Biochemist: Our starting design is a 76-residue minibinder against a hemerythrin-like domain-containing protein from Nitrosomonadales.

Target: MIEYFAGGMMELEWSEQLSVGNETIDSEHRNVLKVINEVESAIRAKDSSNLPRLLEQLEDCVGVHFADEEQIAQAIGFDFTHNKLEHQYVQNELRHMREELVAGNGSWSESAALHYSYFLSEWMIEHILQEDMLMKPALQTYPYDFKPG

Starting design: GNWAEDLINNPEERADFIQLLRKFFGRSPFFDPEVLDDFLDQMANADDPEDMWEILRDMFEYARRERERAYRKSRR

This is the structural model for those sequences.
Amino acid sequence: MIEYFAGGMMELEWSEQLSVGNETIDSEHRNVLKVINEVESAIRAKDSSNLPRLLEQLEDCVGVHFADEEQIAQAIGFDFTHNKLEHQYVQNELRHMREELVAGNGSWSESAALHYSYFLSEWMIEHILQEDMLMKPALQTYPYDFKPG
Amino acid sequence: GNWAEDLINNPEERADFIQLLRKFFGRSPFFDPEVLDDFLDQMANADDPEDMWEILRDMFEYARRERERAYRKSRR
């Protein structure tokens, strides 16, 4: 059984090195990071009464974020094909996590909790650096507060 | 603007980014510390943006593989 000591200390923090050059995307990244940190805190506290609601909140804000990314990508002419496949995978994983949590009456096994905790944090940083940063060269030809439509 | 080009051209930013990754992955029970040191040394010595992208991608793939392997073992 792996202890939560190190994982509970290491909240994800926003850094300007994570900016992709668009106000909407950056603000949504900060919000998703915040919700992930709340999920992490609930996992550490074994807060079975709030964890399902927090996972629903995460699913919802990730869904809005992915939809906004797609609209911006279309407006700047960025090929979003790979991103859509990754988005479908992540949304399926988030749904699976929540369904497994509900089936366990608001808790996971210790190993599942550790696995999902690091999955969320690793995914978030990887999503920014390996997916959204690819749009940065194009986004930088637009105002920071560019919005489609 | 490219993130990787910024790191190649700005040693202070590269050092700060490497330290961020060390803090993030150094706390992971799934990431072997010697493997982490090797990845970060590669980033410190990278000479072009494509290498930087590949090193980072390989780091995340390593982390994912080790985390998933540990989880599969715990379910058996």
């Amino acid at each position: 059984m792996i202890e939560y000591f190190a994982g509970g200390m290491m909240e994800l923090e926003w850094s300007e090195q994570l900016s992709v050059g668009n106000e909407t995307i950056d603000s949504e990244h900060r919000n998703v990071l915040k919700v992930i940190n709340e999920v992490e805190s609930a996992i550490r506290a074994k807060d079975s009464s709030n964890l399902p609601r927090l996972l629903e909140q995460l699913e919802d804000c990730v869904g809005v974020h992915f939809a906004d990314e797609e609209q911006i990508a279309q407006a700047i002419g960025f090929d979003f094909t790979h991103n859509k496949l990754e988005h479908q995978y992540v949304q399926n994983e988030l749904r699976h996590m929540r369904e497994e949590l509900v089936a366990g009456n608001g808790s996971w096994s210790e190993s599942a909790a550790l696995h999902y905790s690091y999955f969320l944090s690793e995914w978030m940083i990887e999503h920014i650096l390996q997916e959204d940063m690819l749009m940065k060269p194009a986004l930088q030809t637009y105002p920071y507060d560019f919005k489609p439509g | 603007g490219n993130w990787a080009e910024d790191l190649i051209n700005n040693p202070e930013e590269r050092a700060d980014f490497i330290q961020l990754l060390r803090k993030f992955f150094g706390r992971s029970p799934f990431f072997d510390p010697e493997v982490l040191d090797d990845f970060l040394d590669q980033m410190a010595n990278a000479d072009d943006p494509e290498d930087m992208w590949e090193i980072l991608r390989d780091m995340f793939e390593y982390a994912r593989r080790e985390r998933e392997r540990a989880y599969r073992k715990s379910r058996r």

How does it sit?

Structural biologist: All structures and outcomes here are computed rather than measured. The binder leans mainly on helices 2 and 4. Its Trp3, Phe17, Trp53 and Leu56 surround target Leu129, while Phe24 and Phe60 meet target Ile125. Loop residues Pro29 and Phe30 cover target Leu114 and Tyr118, and Arg67 forms a salt bridge with target Glu122.

Biochemist: Take that as the template. Does W53Q with R64K damage the interface?

Structural biologist: No, binding likely holds, and the template stays. In helix 4, Trp53 lies against target Leu129, Gln130 and Leu134, whereas glutamine only grazes Gln130. Position 64 stays marginal. The large indole appears dispensable.

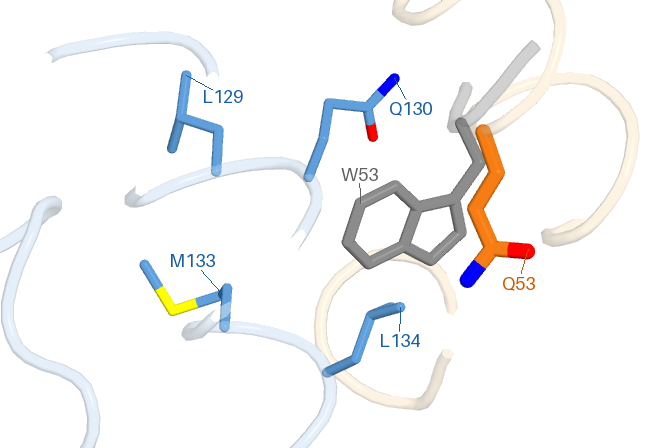
W53Q near target Leu129, Gln130 and Leu134, with the old side chain gray, the new one orange and target residues blue. Here and below, any dashes link polar atoms that lie close in one sampled model; only those that persist from model to model count as bonds in the text.

Biochemist: Say whether F17L with Y71W hurts or helps.

Structural biologist: Neither, by prediction, so neither is kept. In helix 2, Leu17 gives up target Gln17 but still reaches Leu129. In helix 4, Trp71 covers target Ser111, Ala112 and His115 as tyrosine does. Both substitutions plausibly preserve the useful chemistry.

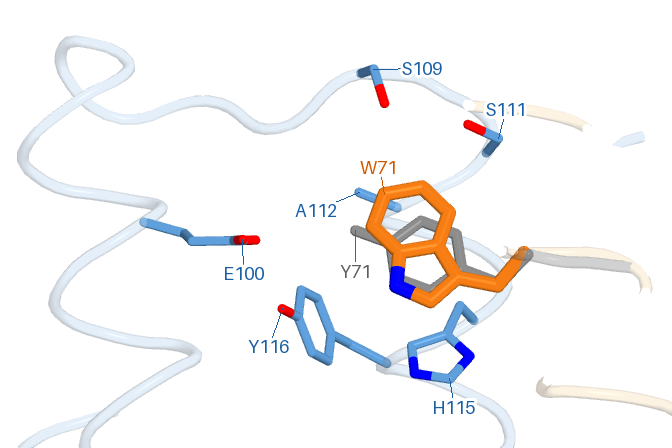
Y71W beside target Ser111, Ala112 and His115.

Biochemist: Does the P29Y, L56F mutant retain, exceed or fall short of the template's binding?

Structural biologist: It is predicted to fall short and is dropped. Tyr29 adds contact with target Ile2 and a backbone hydrogen bond to Tyr118, while Phe56 reaches target Gln130 as well as Leu129. These gains don't explain the decline, though the extra bulk may fit awkwardly.

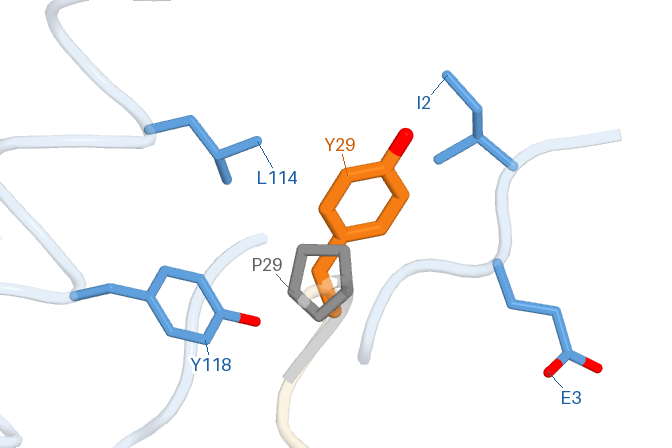
P29Y beside target Ile2, Leu114 and Tyr118.

Biochemist: How does L56P stack up?

Structural biologist: Ahead on predicted binding, so it becomes the template. Pro56 leaves target Leu129 and only brushes Gln130; binder Trp3 and Trp53 also leave Leu129. Meanwhile Leu20 meets target Gln17, and Arg27 and Arg67 gain hydrogen bonds to the target's Glu11 backbone and His115, respectively. Proline usually disturbs helices, and may here reshape helix 4 so the binder seats better.

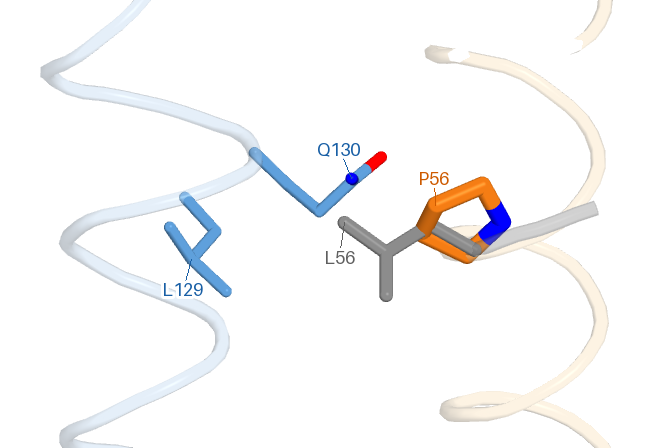
L56P beside target Leu129 and Gln130.

Biochemist: I wonder how L7Y with W53F affects recognition.

Structural biologist: Predicted recognition looks essentially the same, so the template stands. Tyr7 in helix 1 just reaches target Gln17, where leucine has no steady contact. Phe53 keeps target Leu134 and adds packing and a backbone hydrogen bond with Gln130, without evident net benefit.

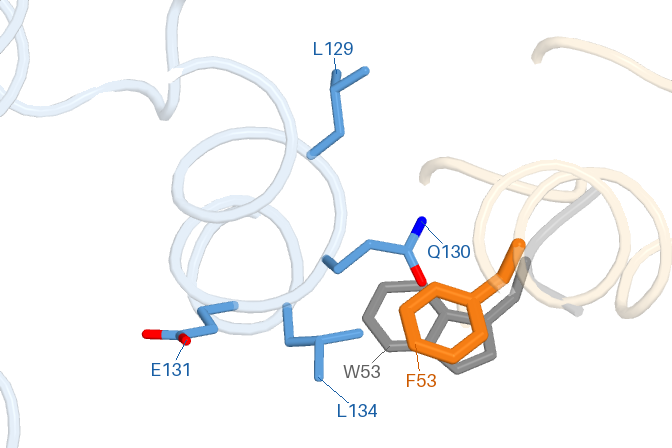
W53F beside target Leu129, Gln130 and Leu134.

Biochemist: Should D6P with W53F go into affinity maturation?

Structural biologist: Yes, the pair is predicted to boost binding and joins the template. Position 6 in helix 1 has no steady target contact either way. Phe53 again adds target Gln130, and binder Trp3 now nestles against target Leu129 and Leu134, hydrogen-bonding to the Leu129 backbone. Pro6 may help position Trp3, but neither substitution is tested alone.

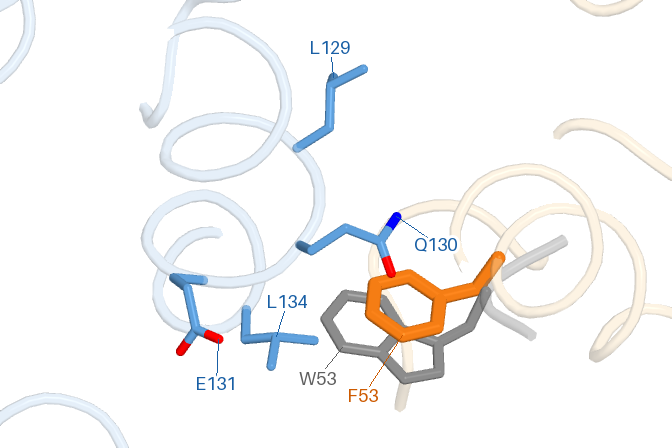
W53F with target Gln130, Glu131 and Leu134.

Biochemist: Does Y71S damage the interface?

Structural biologist: Yes, binding likely suffers, so Tyr71 stays. Its ring spans target Ser111, Ala112 and His115, while serine reaches only His115. Binder Arg67 also loses packing against target Glu122. Since tryptophan is tolerated, this patch seems to favor a broad aromatic side chain.

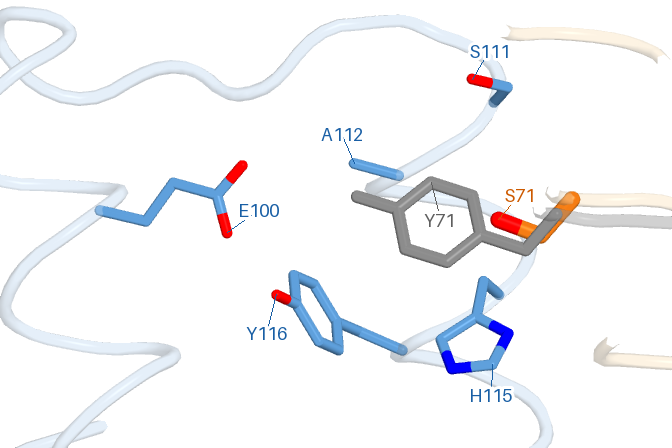
Y71S beside target Ser111, Ala112 and His115.

Biochemist: Does R57E hurt or help?

Structural biologist: It hurts predicted binding and is dropped. Arg57 in helix 4 only skims target Gln130, and glutamate makes no lasting contact. The binder shifts, however, and its Trp3 trades target Leu129 and Leu134 for Lys136. A negative charge may be unwelcome near this acidic target helix.

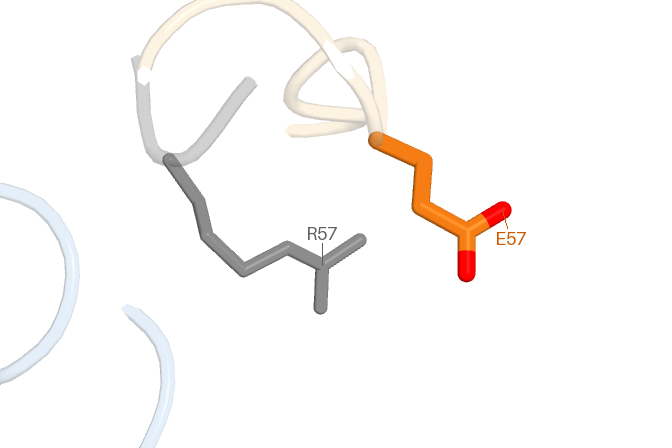
R57E, with the old binder laid onto the new pose and no target residue close enough to draw.

Biochemist: Does R67K retain, exceed or fall short of the template's binding?

Structural biologist: It falls short in the prediction, so Arg67 stays in helix 4. Lysine keeps target His115, Tyr118, Phe119 and the Glu122 salt bridge, losing only packing against Glu122. Binder Arg64 even gains a salt bridge to target Glu126. The contacts explain little, but arginine's flat guanidinium may suit these aromatic surroundings better.

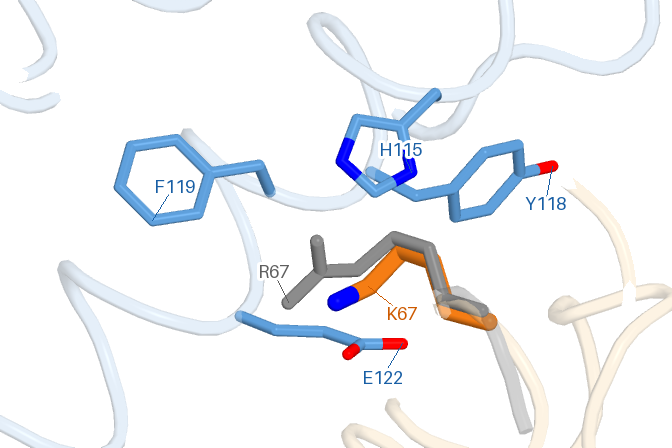
R67K among target His115, Tyr118, Phe119 and Glu122.

Biochemist: How does L20F compare with the template?

Structural biologist: Roughly level on modelled binding, and it isn't kept. This helix 2 position trades target Gln17 for Ile125, while binder Arg67 loses packing against target Glu122. The larger hydrophobe seems merely to relocate contact.

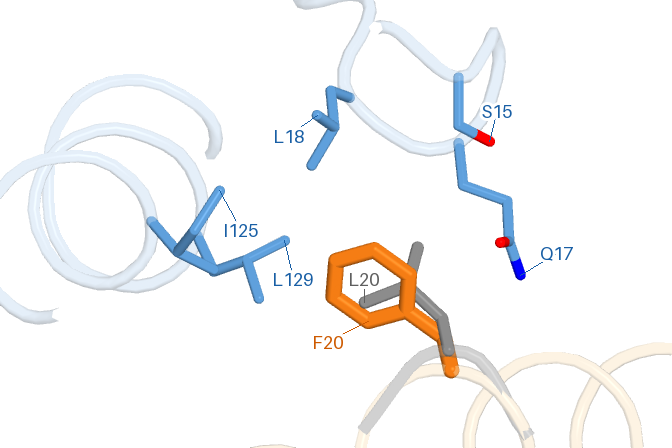
L20F beside target Gln17, Leu18 and Ile125.

Biochemist: Help me understand what N9A with S28N does to recognition.

Structural biologist: It is predicted to stay essentially the same, so neither carries forward. Position 9 in helix 1 remains off the interface. In the loop, Asn28 keeps serine's contact with target Tyr118 and adds a hydrogen bond to Glu122, perhaps only replacing bonds to water.

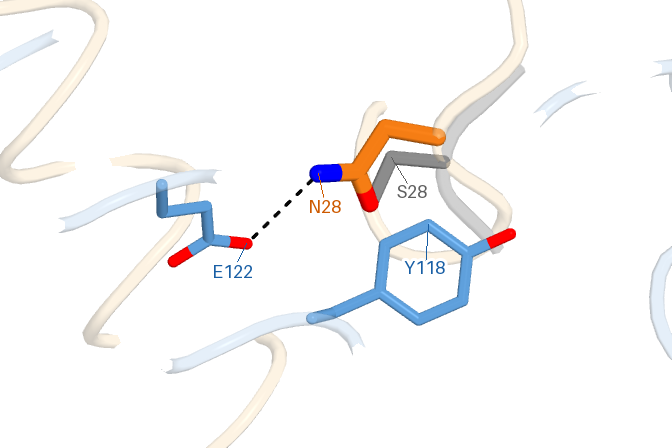
S28N beside target Tyr118 and Glu122.

Biochemist: Should E13R go into affinity maturation?

Structural biologist: It's optional, as predicted binding seems unaffected, and Glu13 stays. Either side chain at this helix 2 position only grazes target Gln17, so its charge probably matters little.

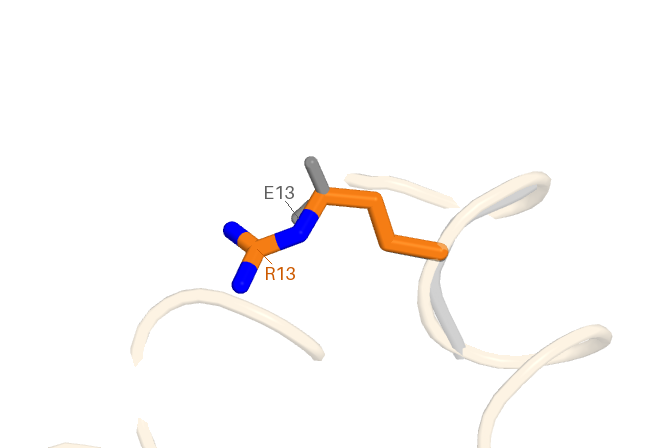
E13R, with no target residue close enough to draw.

Biochemist: Would S28N with D38G damage the interface?

Structural biologist: No, binding likely holds, and the template is unchanged. Asn28 again adds its hydrogen bond to target Glu122, while position 38 in helix 3 has no steady target contact before or after. That bond brings no evident gain in either pairing.

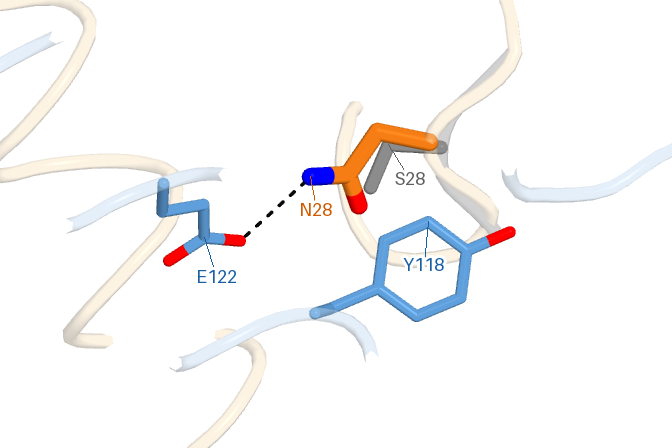
S28N with target Tyr118 and Glu122.

Biochemist: Say whether P29I with A63S hurts or helps.

Structural biologist: Neither, as modelled, so both are left out. Ile29 adds target Leu114 and a backbone hydrogen bond to Tyr118. Ser63 in helix 4 hydrogen-bonds to target Glu122, which alanine hardly reaches. However, binder Arg27 and Ser28 lose their hold on target Tyr118, so gains and losses may cancel.

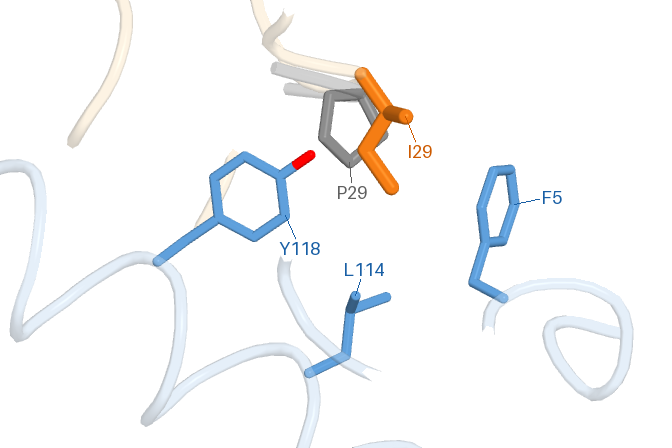
P29I beside target Phe5, Leu114 and Tyr118.

Biochemist: Does K23I retain, exceed or fall short of the template's binding?

Structural biologist: It is expected to retain it, and isn't adopted. Lys23 in helix 2 only brushes target Met10, and isoleucine has no steady partner, so there is apparently little to lose.

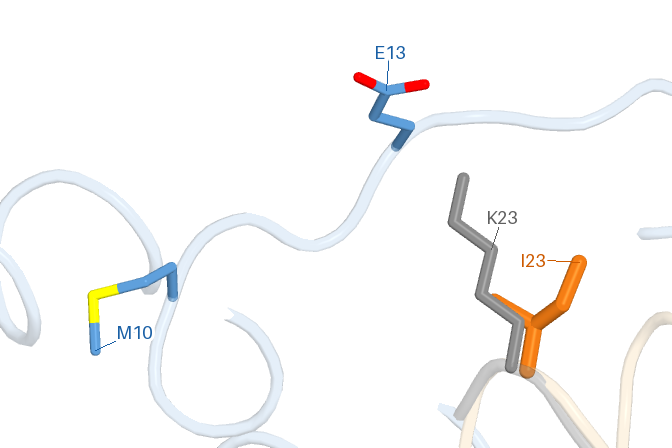
K23I near target Met10 and Glu13.

Biochemist: How does the R27L mutant stack up?

Structural biologist: Roughly level by prediction, so Arg27 stays. At this end of helix 2, both residues hydrogen-bond to target Tyr118 through the backbone, which probably explains why the side chain can change.

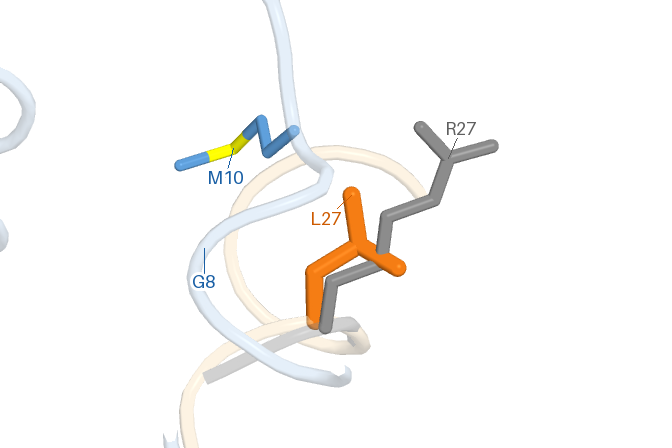
R27L near target Gly8 and Met10.

Biochemist: I wonder what P56S does to recognition.

Structural biologist: Predicted recognition suffers greatly, so Pro56 stays. Serine turns a glancing contact with target Gln130 into a hydrogen bond, but binder Trp3 loses target Leu134 and binder Leu20 loses target Gln17. With leucine also behind proline, I infer that backbone shape matters more here than direct contact.

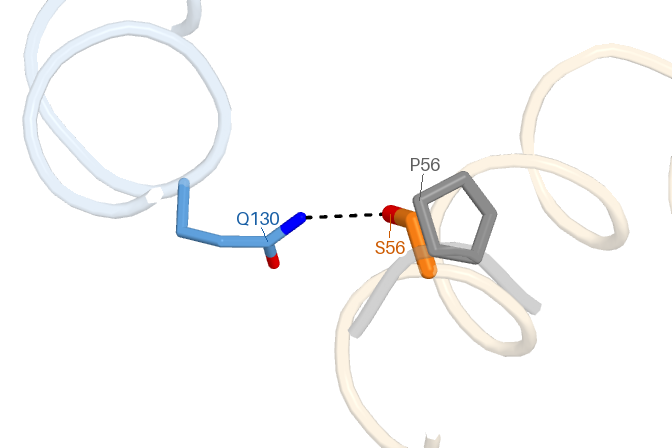
P56S beside target Gln130.

Biochemist: Should D16E go into affinity maturation?

Structural biologist: It's optional, with computed binding unaffected, and Asp16 stays. The longer acid in helix 2 keeps the same charge and the same faint contact with target Gln17.

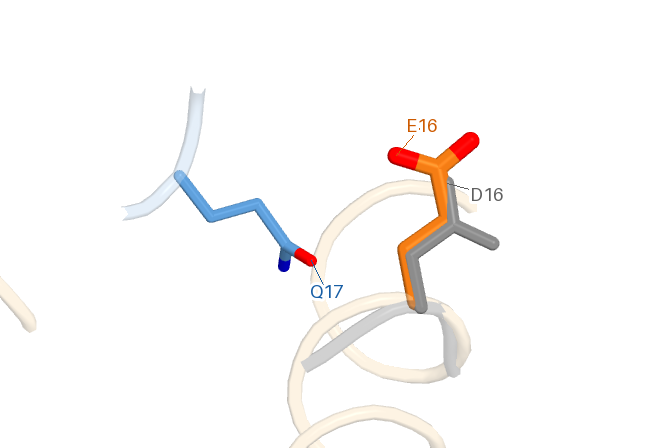
D16E beside target Gln17.

Biochemist: Does F30D with F60Y damage the interface?

Structural biologist: Yes, predicted binding suffers severely, and both are dropped. Asp30 loses the loop phenylalanine's contacts with target Leu114 and Tyr118. In helix 4, Tyr60 keeps target Glu126 but leaves Ile125 and Leu129 for Glu122. Both substitutions add polarity at hydrophobic contacts, a plausible cause, though their shares can't be separated.

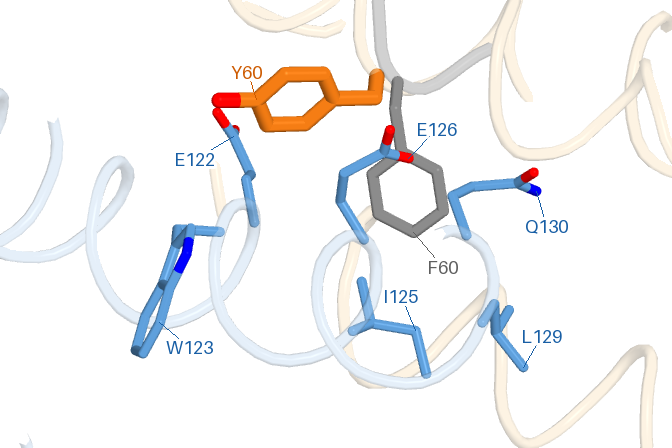
F60Y among target Glu122, Ile125, Glu126 and Leu129.

Biochemist: Which design is best overall?

Structural biologist: The template carrying D6P, W53F and L56P. It is predicted to bind far better than the start, with a confidently modelled interface.

Its sequence is: GNWAEPLINNPEERADFIQLLRKFFGRSPFFDPEVLDDFLDQMANADDPEDMFEIPRDMFEYARRERERAYRKSRR

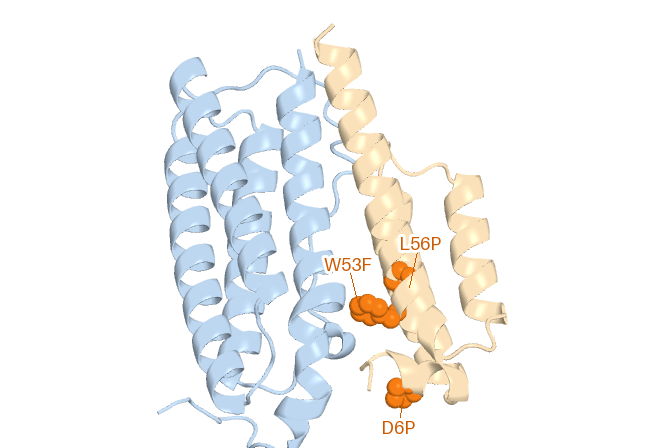
The final complex, with the target pale blue, the binder pale orange and the side chains of D6P, W53F and L56P as orange spheres.

Biochemist: So what does this target want from a binder?

Structural biologist: The predictions favor hydrophobic cover for target Ile125, Leu129 and Leu134, supplied by binder Trp3, Phe17, Phe24, Phe53 and Phe60, and for target Leu114 and Tyr118, supplied by Phe30. They favor arginine at binder position 67 against target Glu122, a large aromatic at 71 over target His115, and proline at 56, along with Pro6 and Phe53 as a pair.

They disfavor serine at 56 or 71, lysine at 67, glutamate at 57, bulky aromatics at 29 and 56 together, and added polarity at 30 and 60 together. Binder positions 13, 16, 23 and 27 tolerate the substitutions tried, and an extra hydrogen bond is no reliable route to better predicted binding.